# Designing a nanobody against an Aeromicrobium DUF551 protein

The target is a DUF551 domain-containing protein from Aeromicrobium, possibly just one domain of it.

Target sequence: MTPPPRIRPQHVWVNLSTVQHAPAVYPGVLVEWRPVVKGWEALCTWASPDGVVHTGWLPAARLKPASG

The binder is a 125-residue nanobody, numbered sequentially along its chain rather than by an antibody scheme.

Starting sequence: QVQLQESGGGLVQAGGSLRLSCAASGGTSSINFMGWFRQAPGKEREFVAASQRSNGRTYYADSVRGRFTISRDNAKNTVYLEMNSLKPEDTAVYYCAALRFRYSGDDDDSARTFWGQGTQVTVSS

Backbone model:
């Protein structure tokens, strides 16, 4: 019997804002964490306003939980 | 605020062992990871080891795998780093680090890393 997958996706806000731009915060799903040389990153999937879906590793500082 | 208190650093001969401790307080239920980074003189801070709270999974930098062991006492919100077979290149200031990632209402913000003050480990030949 194969144990179930251990992925527990979490709804997040993905903050792609920069110092020089208006806030750019998008809905997304966080699926995994990894430690990196300078801290932590999370593998996320998010949607930009144009409806394009993105997937990538993002620094922890760009992420907020979407629900409490 | 999450606060981290490190202990256990010191001077040791090559081939020797040390055990580092890091106790966390203040909002500890929101910590995802606790672990260790290190910074040698003239070098950038680098990852050493971490323990993930939710599933107990451990992570190691390649340079310490097989020599260092991270463990956790959840009742005390404390992580330990057992360092064996120490080498001169392990000489560094070791920093405890904690990743907070949980909605906390009024003071909620992006995910944050909290750092301890650092403890010196010196490995002499």
């Amino acid at each position: 019997m194969t144990p179930p997958p251990r992925i527990r996706p979490q709804h997040v806000w993905v903050n792609l804002s920069t110092v020089q731009h208006a806030p750019a915060v998008y809905p997304g799903v966080l699926v995994e964490w990894r430690p990196v040389v300078k801290g932590w990153e999370a593998l996320c999937t998010w949607a930009s306003p144009d409806g394009v879906v993105h997937t990538g590793w993002l620094p922890a500082a760009r992420l907020k939980p979407a629900s409490g | 605020q999450v606060q981290l208190q490190e202990s256990g650093g010191g001077l040791v001969q090559a081939g020797g062992s040390l055990r580092l401790s890091c106790a966390a307080s203040g909002g500890t239920s929101s910590i995802n990871f606790m672990g260790w980074f290190r910074q040698a003189p003239g070098k950038e801070r680098e990852f050493v080891a971490a323990s993930q709270r939710s599933n107990g999974r451990t992570y190691y930098a390649d340079s310490v795998r097989g020599r260092f062991t991270i463990s956790r006492d959840n009742a005390k919100n404390t992580v330990y780093l057992e360092m064996n077979s120490l080498k001169p290149e392990d000489t560094a200031v070791y920093y405890c680090a904690a990743l907070r990632f949980r909605y906390s209402g009024d003071d909620d913000d992006s995910a944050r890393t909290f750092w301890g003050q650092g403890t010196q480990v010196t490995v002499s030949s």

The site spans the target's strand residues Q10, V12, L30, E32 to P35, W40 and L63 to P65, the loops V36 to G39 and A66 to G68, and helical A60.

Every structure and every effect on binding described here is computed, not measured. Each round mutates the running best, initially the starting design, which the model cannot place confidently on the target.

## Round 1

What happens when D109Y/T113L replaces two polar CDR3 residues with larger, more hydrophobic ones?

The pair is predicted to weaken binding. Neither design has a reliable pose, so no contact explains the loss, and the starting design stays.

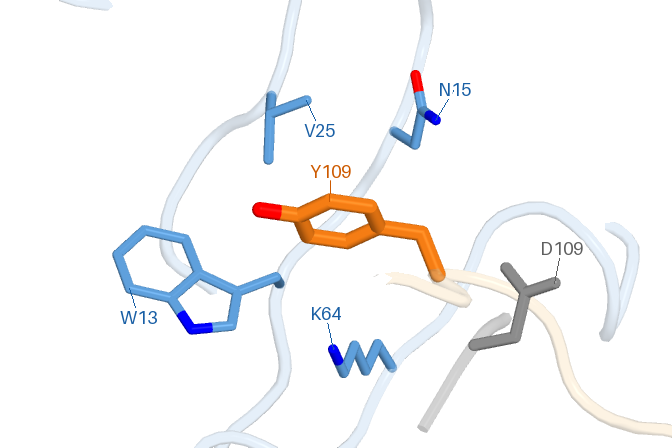
D109Y near the target's W13, N15, V25 and K64, with the old side chain gray, the new one orange and target residues blue. Each close-up shows one of several predicted models, with close polar atoms joined by dashes; the text goes by what most predictions agree on, which may be fewer bonds.

## Round 2

How does the starting design respond to L99D/S110N in CDR3?

The variant is expected to be a weaker binder and is dropped. Aspartate puts a charge in place of a hydrophobic side chain, but with placement still uncertain, neither mutation can be blamed.

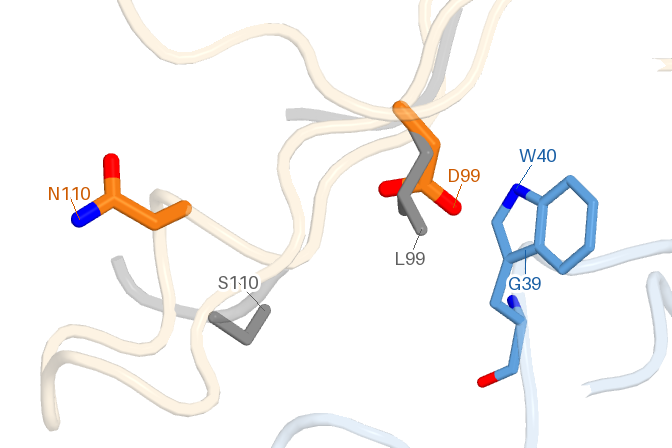
L99D/S110N near the target's G39 and W40, with the old binder laid onto the new pose.

## Round 3

Y103R swaps a CDR3 aromatic ring for a positive charge. Does it matter?

Predicted binding is about the same, and the mutation is not kept. Since neither version docks convincingly, this says little about what the position needs in a settled interface.

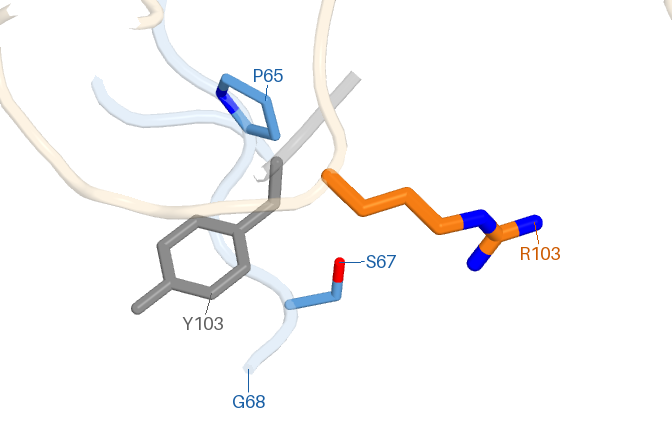
Y103R with the target's P65, S67 and G68.

## Round 4

What follows from L99T/D109N, which shortens one CDR3 side chain and neutralizes another?

By the model, this variant is less likely to bind. There is again no dependable pose to interpret, and the starting design remains the running best.

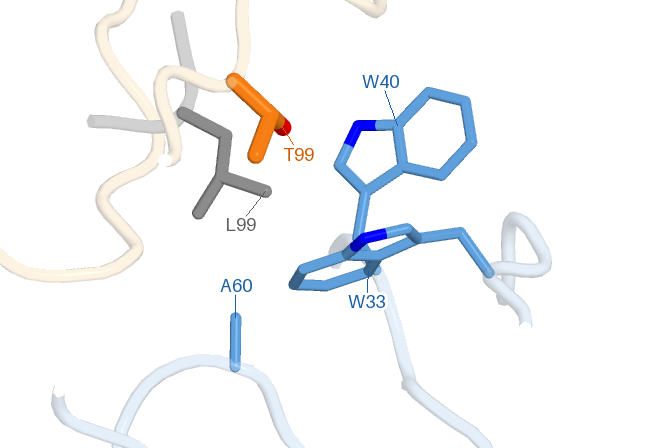
L99T with the target's W33, W40 and A60.

## Round 5

In CDR1, F33E replaces phenylalanine with glutamate. How does the design fare?

The modelled interface improves, and F33E is carried forward. A confident pose emerges, with the binder's E33 against the target's W33 and W40. Glutamate's methylene groups can rest on tryptophan rings, but these contacts do not explain why it outperforms phenylalanine here.

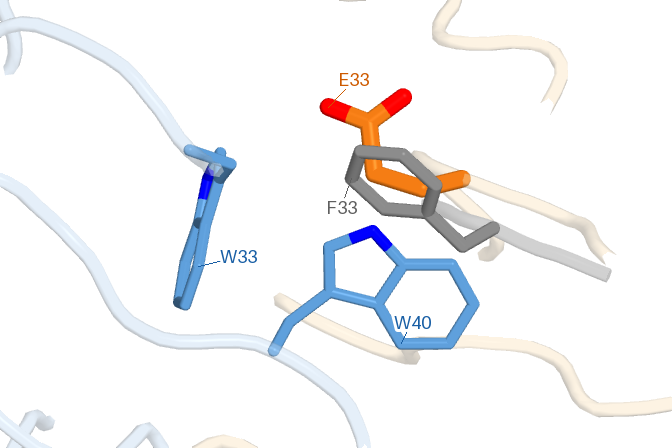
F33E with the target's W33 and W40.

## Round 6

What does L99M/A111R in CDR3 do to the new running best?

It is predicted to weaken binding and is discarded. The binder's L99 lay against the target's W33 and W40, while its A111 touched W33 and A60 and formed a backbone hydrogen bond with the target's L63. The variant loses its reliable pose. Arginine may be too bulky for alanine's place, though methionine could also contribute.

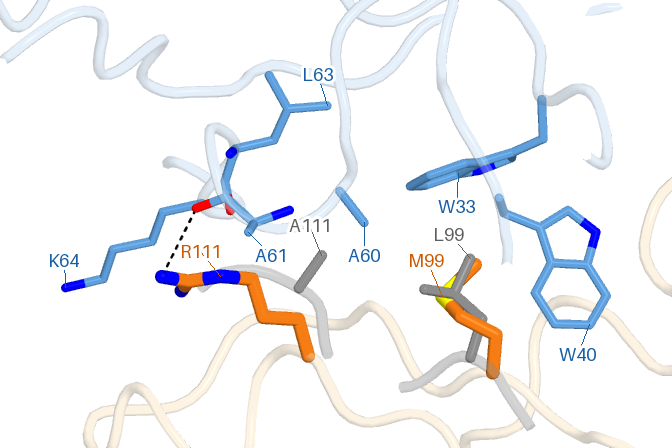
L99M/A111R with the target's W33, W40, A60, A61, L63 and K64.

## Round 7

What is the effect of F101K/S110T, also in CDR3?

The modelled interface deteriorates sharply, so the E33 design stays. The binder's F101 nestled among the target's Q10, V12, L30, W33, L63, K64 and P65, and its S110 met K64. Afterward the model cannot settle on a pose. A charge in that largely hydrophobic pocket is the likelier cause, although the two mutations are not separated.

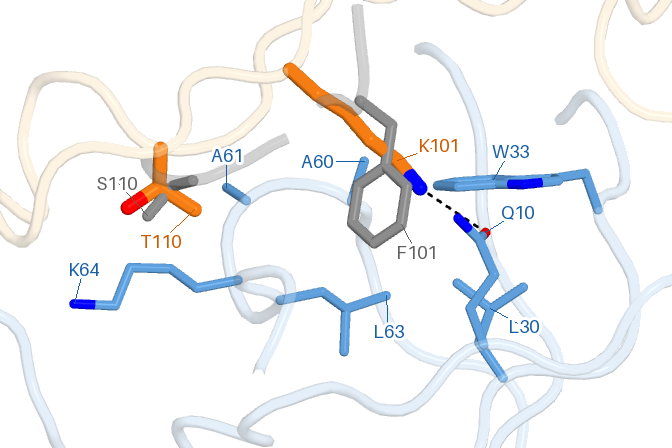
F101K/S110T with the target's Q10, L30, W33, L63 and K64.

## Round 8

N55Y/D109W adds aromatic rings to CDR2 and CDR3. What results?

A weaker binder is expected, and the pair is dropped. The original residues only grazed the target, whereas Y55 rests on the target's R6 and R8, and W109 on its W13, N15, V25, R62, L63 and K64. However, the binder's A50 leaves the target's P35, and its Q52 loses hydrogen bonds to W40 and the W33 backbone. The new contacts seem to come at the expense of the existing fit.

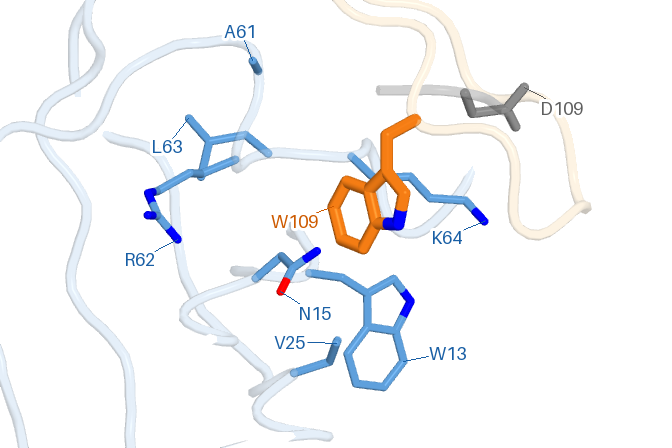
D109W with the target's W13, N15, V25, R62, L63 and K64.

## Round 9

What happens when N32I/E33F introduces isoleucine into CDR1 and restores the neighboring phenylalanine?

The pair is predicted to strengthen binding greatly and becomes the running best. I32 packs against the target's W33, which N32 only brushed, and the binder's F33 covers R34 and P35 as well as both tryptophans.

The framework contacts shift too. The binder's F37 moves from the target's V37 to K38, E44 forms a salt bridge with K38, and F47 makes a backbone hydrogen bond with V37. The binder's A50 loses P35, and its Q52 loses the bond to the W33 backbone.

This design differs from the start only by N32I, which isolates isoleucine's benefit when F33 is present. Its hydrophobic side chain probably helps seat CDR1 on the target's tryptophan.

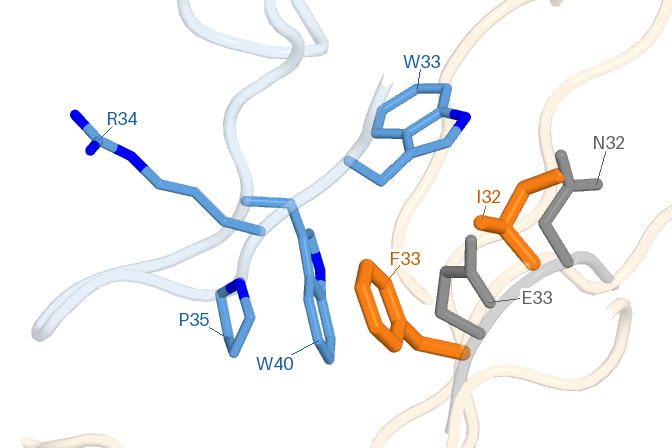
N32I/E33F with the target's W33, R34, P35 and W40.

## Round 10

F101L/Y103M exchanges two CDR3 aromatics for aliphatic side chains. How does that play out?

The variant is far less likely to bind, by the model, and is set aside. Of the pocket that F101 occupied, L101 reaches only the target's P65. Y103 lay along the target's P65, A66 and S67, but M103 finds no lasting contact. Hydrophobicity alone seems insufficient at one or both positions.

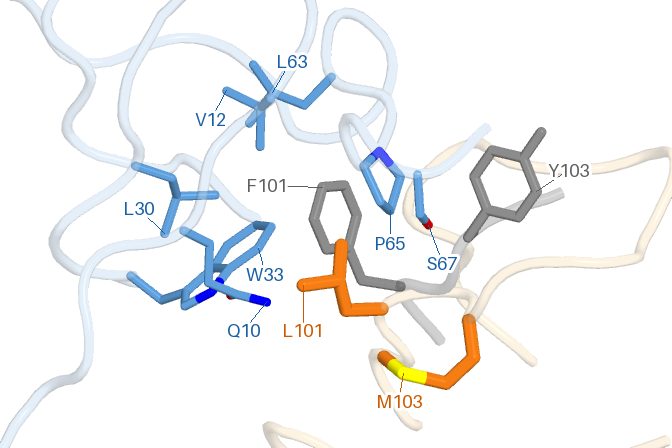
F101L/Y103M with the target's Q10, V12, L30, W33, L63, P65 and S67.

## Round 11

What does I32N/F33Y do in CDR1?

Predicted binding weakens greatly, and the running best is unchanged. The binder's I32 and F33 had covered the target's W33 to P35 and W40, and the variant has no trustworthy pose. Losing isoleucine could suffice, since the start also lacked it, so tyrosine's role is unclear.

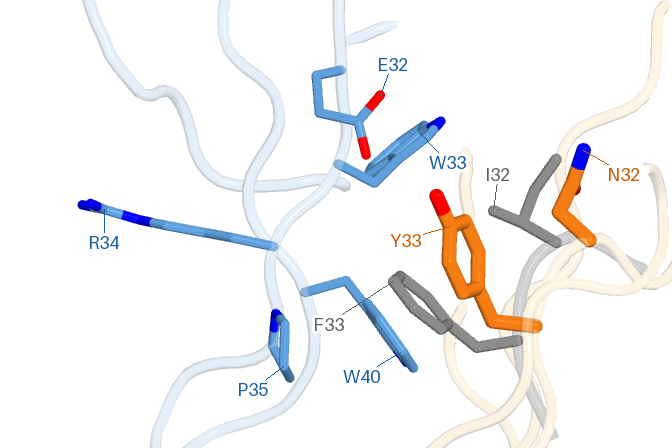
I32N/F33Y with the target's E32, W33, R34, P35 and W40.

## Round 12

Y59W in CDR2 and Y103F in CDR3 both preserve aromatic character. What does Y59W/Y103F yield?

A much weaker binder is expected, so neither is kept. W59 touches the target's P35, as tyrosine did. F103 keeps the target's A66 and S67 but trades P65 for G68, while the binder's F101 loses K64. These modest shifts do not readily explain so large a loss.

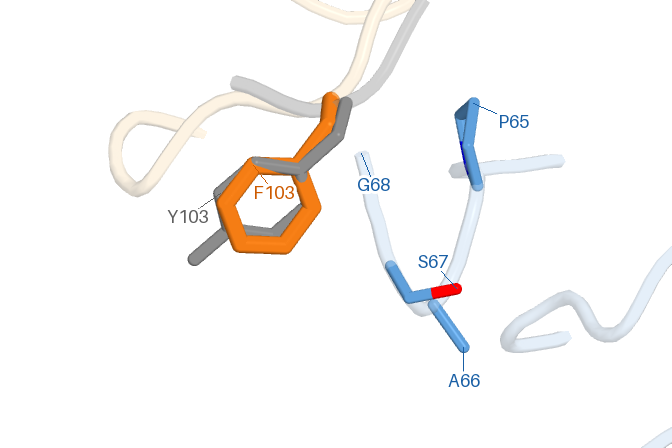
Y103F with the target's P65, A66, S67 and G68.

## Round 13

How does the interface respond to A97P/F101N in CDR3?

The modelled interface deteriorates severely, and the variant is rejected. A97 only skimmed the target's W40, whereas F101 filled the pocket around its V12, L30 and L63. No confident placement survives. Small, polar asparagine probably suits that pocket poorly, and proline may also distort the base of the loop.

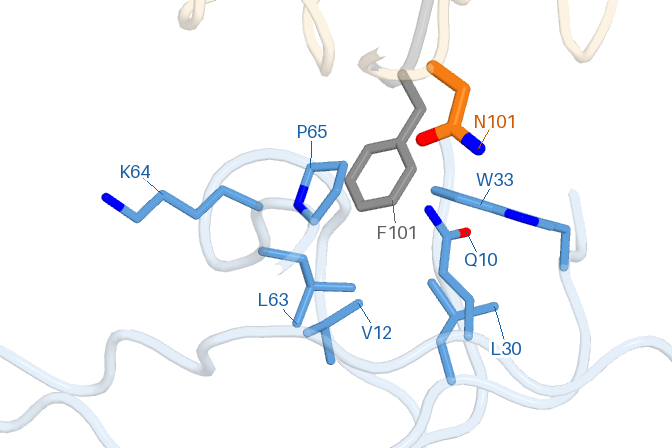
F101N with the target's Q10, V12, L30, W33, L63, K64 and P65, the variant laid onto the earlier design's pose.

## Round 14

What does I32D in CDR1 do on its own?

It is predicted to weaken binding greatly, so I32 stays. Aspartate fails to hold isoleucine's contact with the target's W33. The binder's F33 also loses P35, and its F37 and E44 lose K38. New contacts from the binder's A97 and T113 to W40, and a backbone hydrogen bond from A111 to L63, do not compensate. A short, charged side chain appears to be a poor partner for this tryptophan.

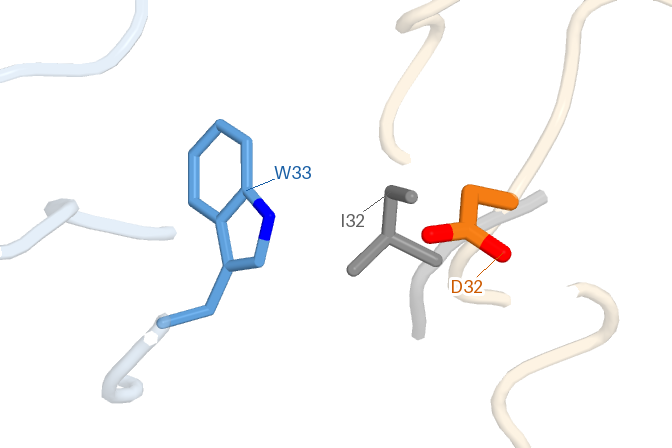
I32D with the target's W33.

## Round 15

What comes of F33I/L99Q, spanning CDR1 and CDR3?

By the model, binding becomes much less likely, and the pair is dropped. The binder's I33 keeps both target tryptophans but loses R34 and P35, while Q99 keeps W40 but loses W33. The binder's F37 also leaves K38 and W40, and the E44 salt bridge breaks. Reduced coverage of the tryptophan surface may loosen the framework's fit as well.

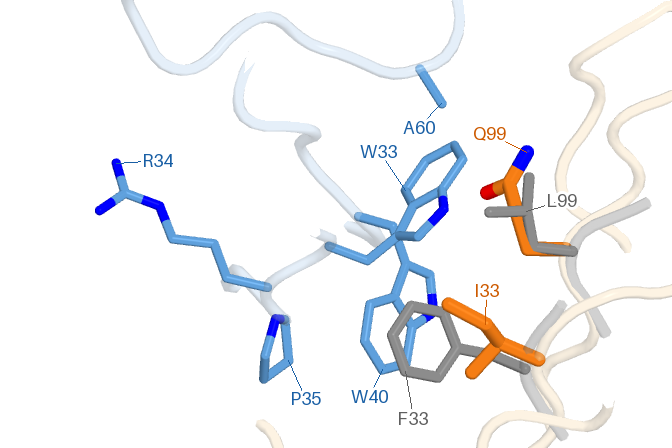
F33I/L99Q with the target's W33, R34, P35, W40 and A60.

## Round 16

I32V/F33Y removes a methylene from one CDR1 residue and adds a hydroxyl to the next. What is the effect?

The variant is expected to be a far weaker binder and is not kept. The pose that held both residues against the target's W33 is no longer reliable. Y33 also appeared in round 11, making its hydroxyl a suspect, but both variants lack I32 too.

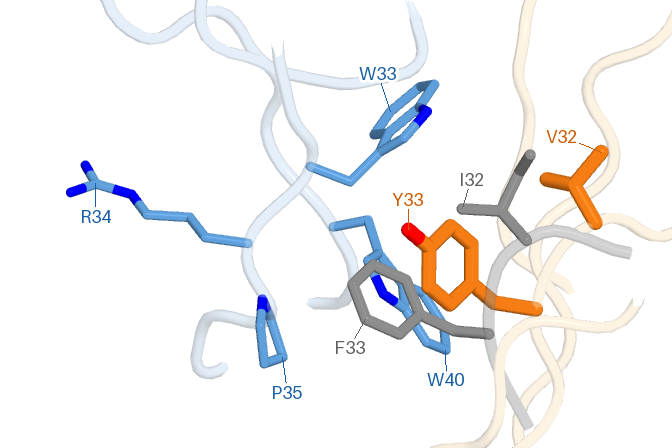
I32V/F33Y with the target's W33, R34, P35 and W40.

## Round 17

What happens when L99F/D107T adds a ring and removes a charge in CDR3?

The modelled interface improves, and both mutations are kept. F99 retains leucine's contacts with the target's W33 and W40 and also reaches A60. T107 gives up aspartate's salt bridge and only grazes the target's K64, but the binder's D108 takes over that pairing. Fuller packing with the charge pair preserved is a plausible explanation, though neither mutation is tested alone.

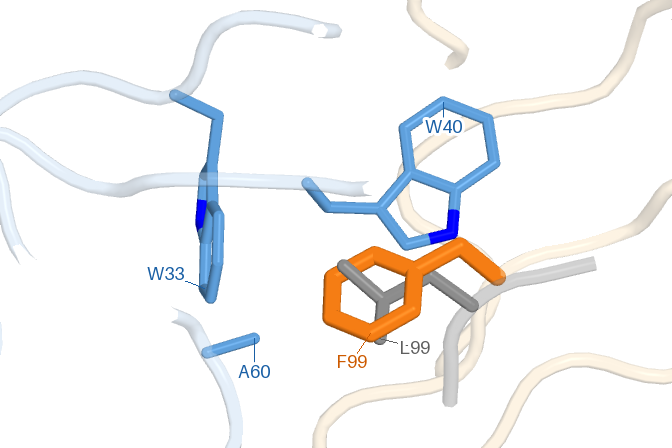
L99F with the target's W33, W40 and A60.

## What this target wants from a binder

The best design is that of round 17, carrying N32I/L99F/D107T. It has a confident modelled interface and is predicted to bind far better than the start.

Final sequence: QVQLQESGGGLVQAGGSLRLSCAASGGTSSIIFMGWFRQAPGKEREFVAASQRSNGRTYYADSVRGRFTISRDNAKNTVYLEMNSLKPEDTAVYYCAAFRFRYSGDTDDSARTFWGQGTQVTVSS

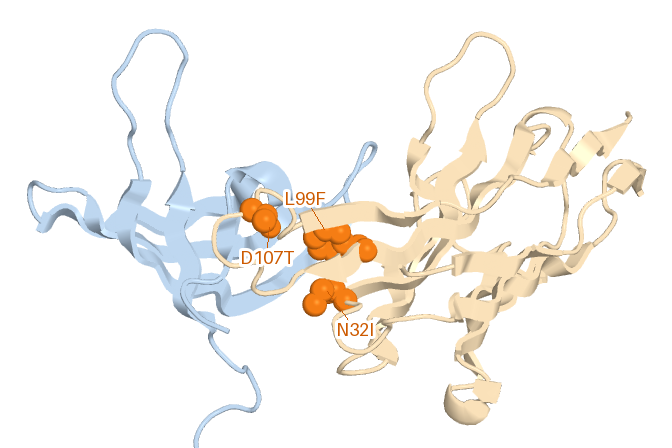
The final complex, with the target pale blue, the binder pale orange and side chains that differ from the start as orange spheres.

The predictions favor hydrophobic coverage of the target's W33 and W40. Isoleucine at binder position 32 has the clearest support, accompanied by phenylalanines at 33 and 99. They also favor keeping the binder's F101 in the pocket lined by the target's V12, L30, W33 and L63, Y103 along P65 to G68, and Y59 on P35, although that evidence comes from paired mutations.

Around this core, acidic side chains meet the target's lysines, with the binder's E44 on K38 and D108 on K64. Framework residues F37 and F47 lie against the target's P35 to W40 stretch, small A111 fits beside A60, and T113 hydrogen-bonds to W40.

The predictions argue against aspartate or asparagine at binder position 32 and, less directly, against nonaromatic residues at 101, polar residues at 99, tyrosine at 33 and arginine at 111. They also disfavor bulky additions at the edge of the site that disturb the central contacts.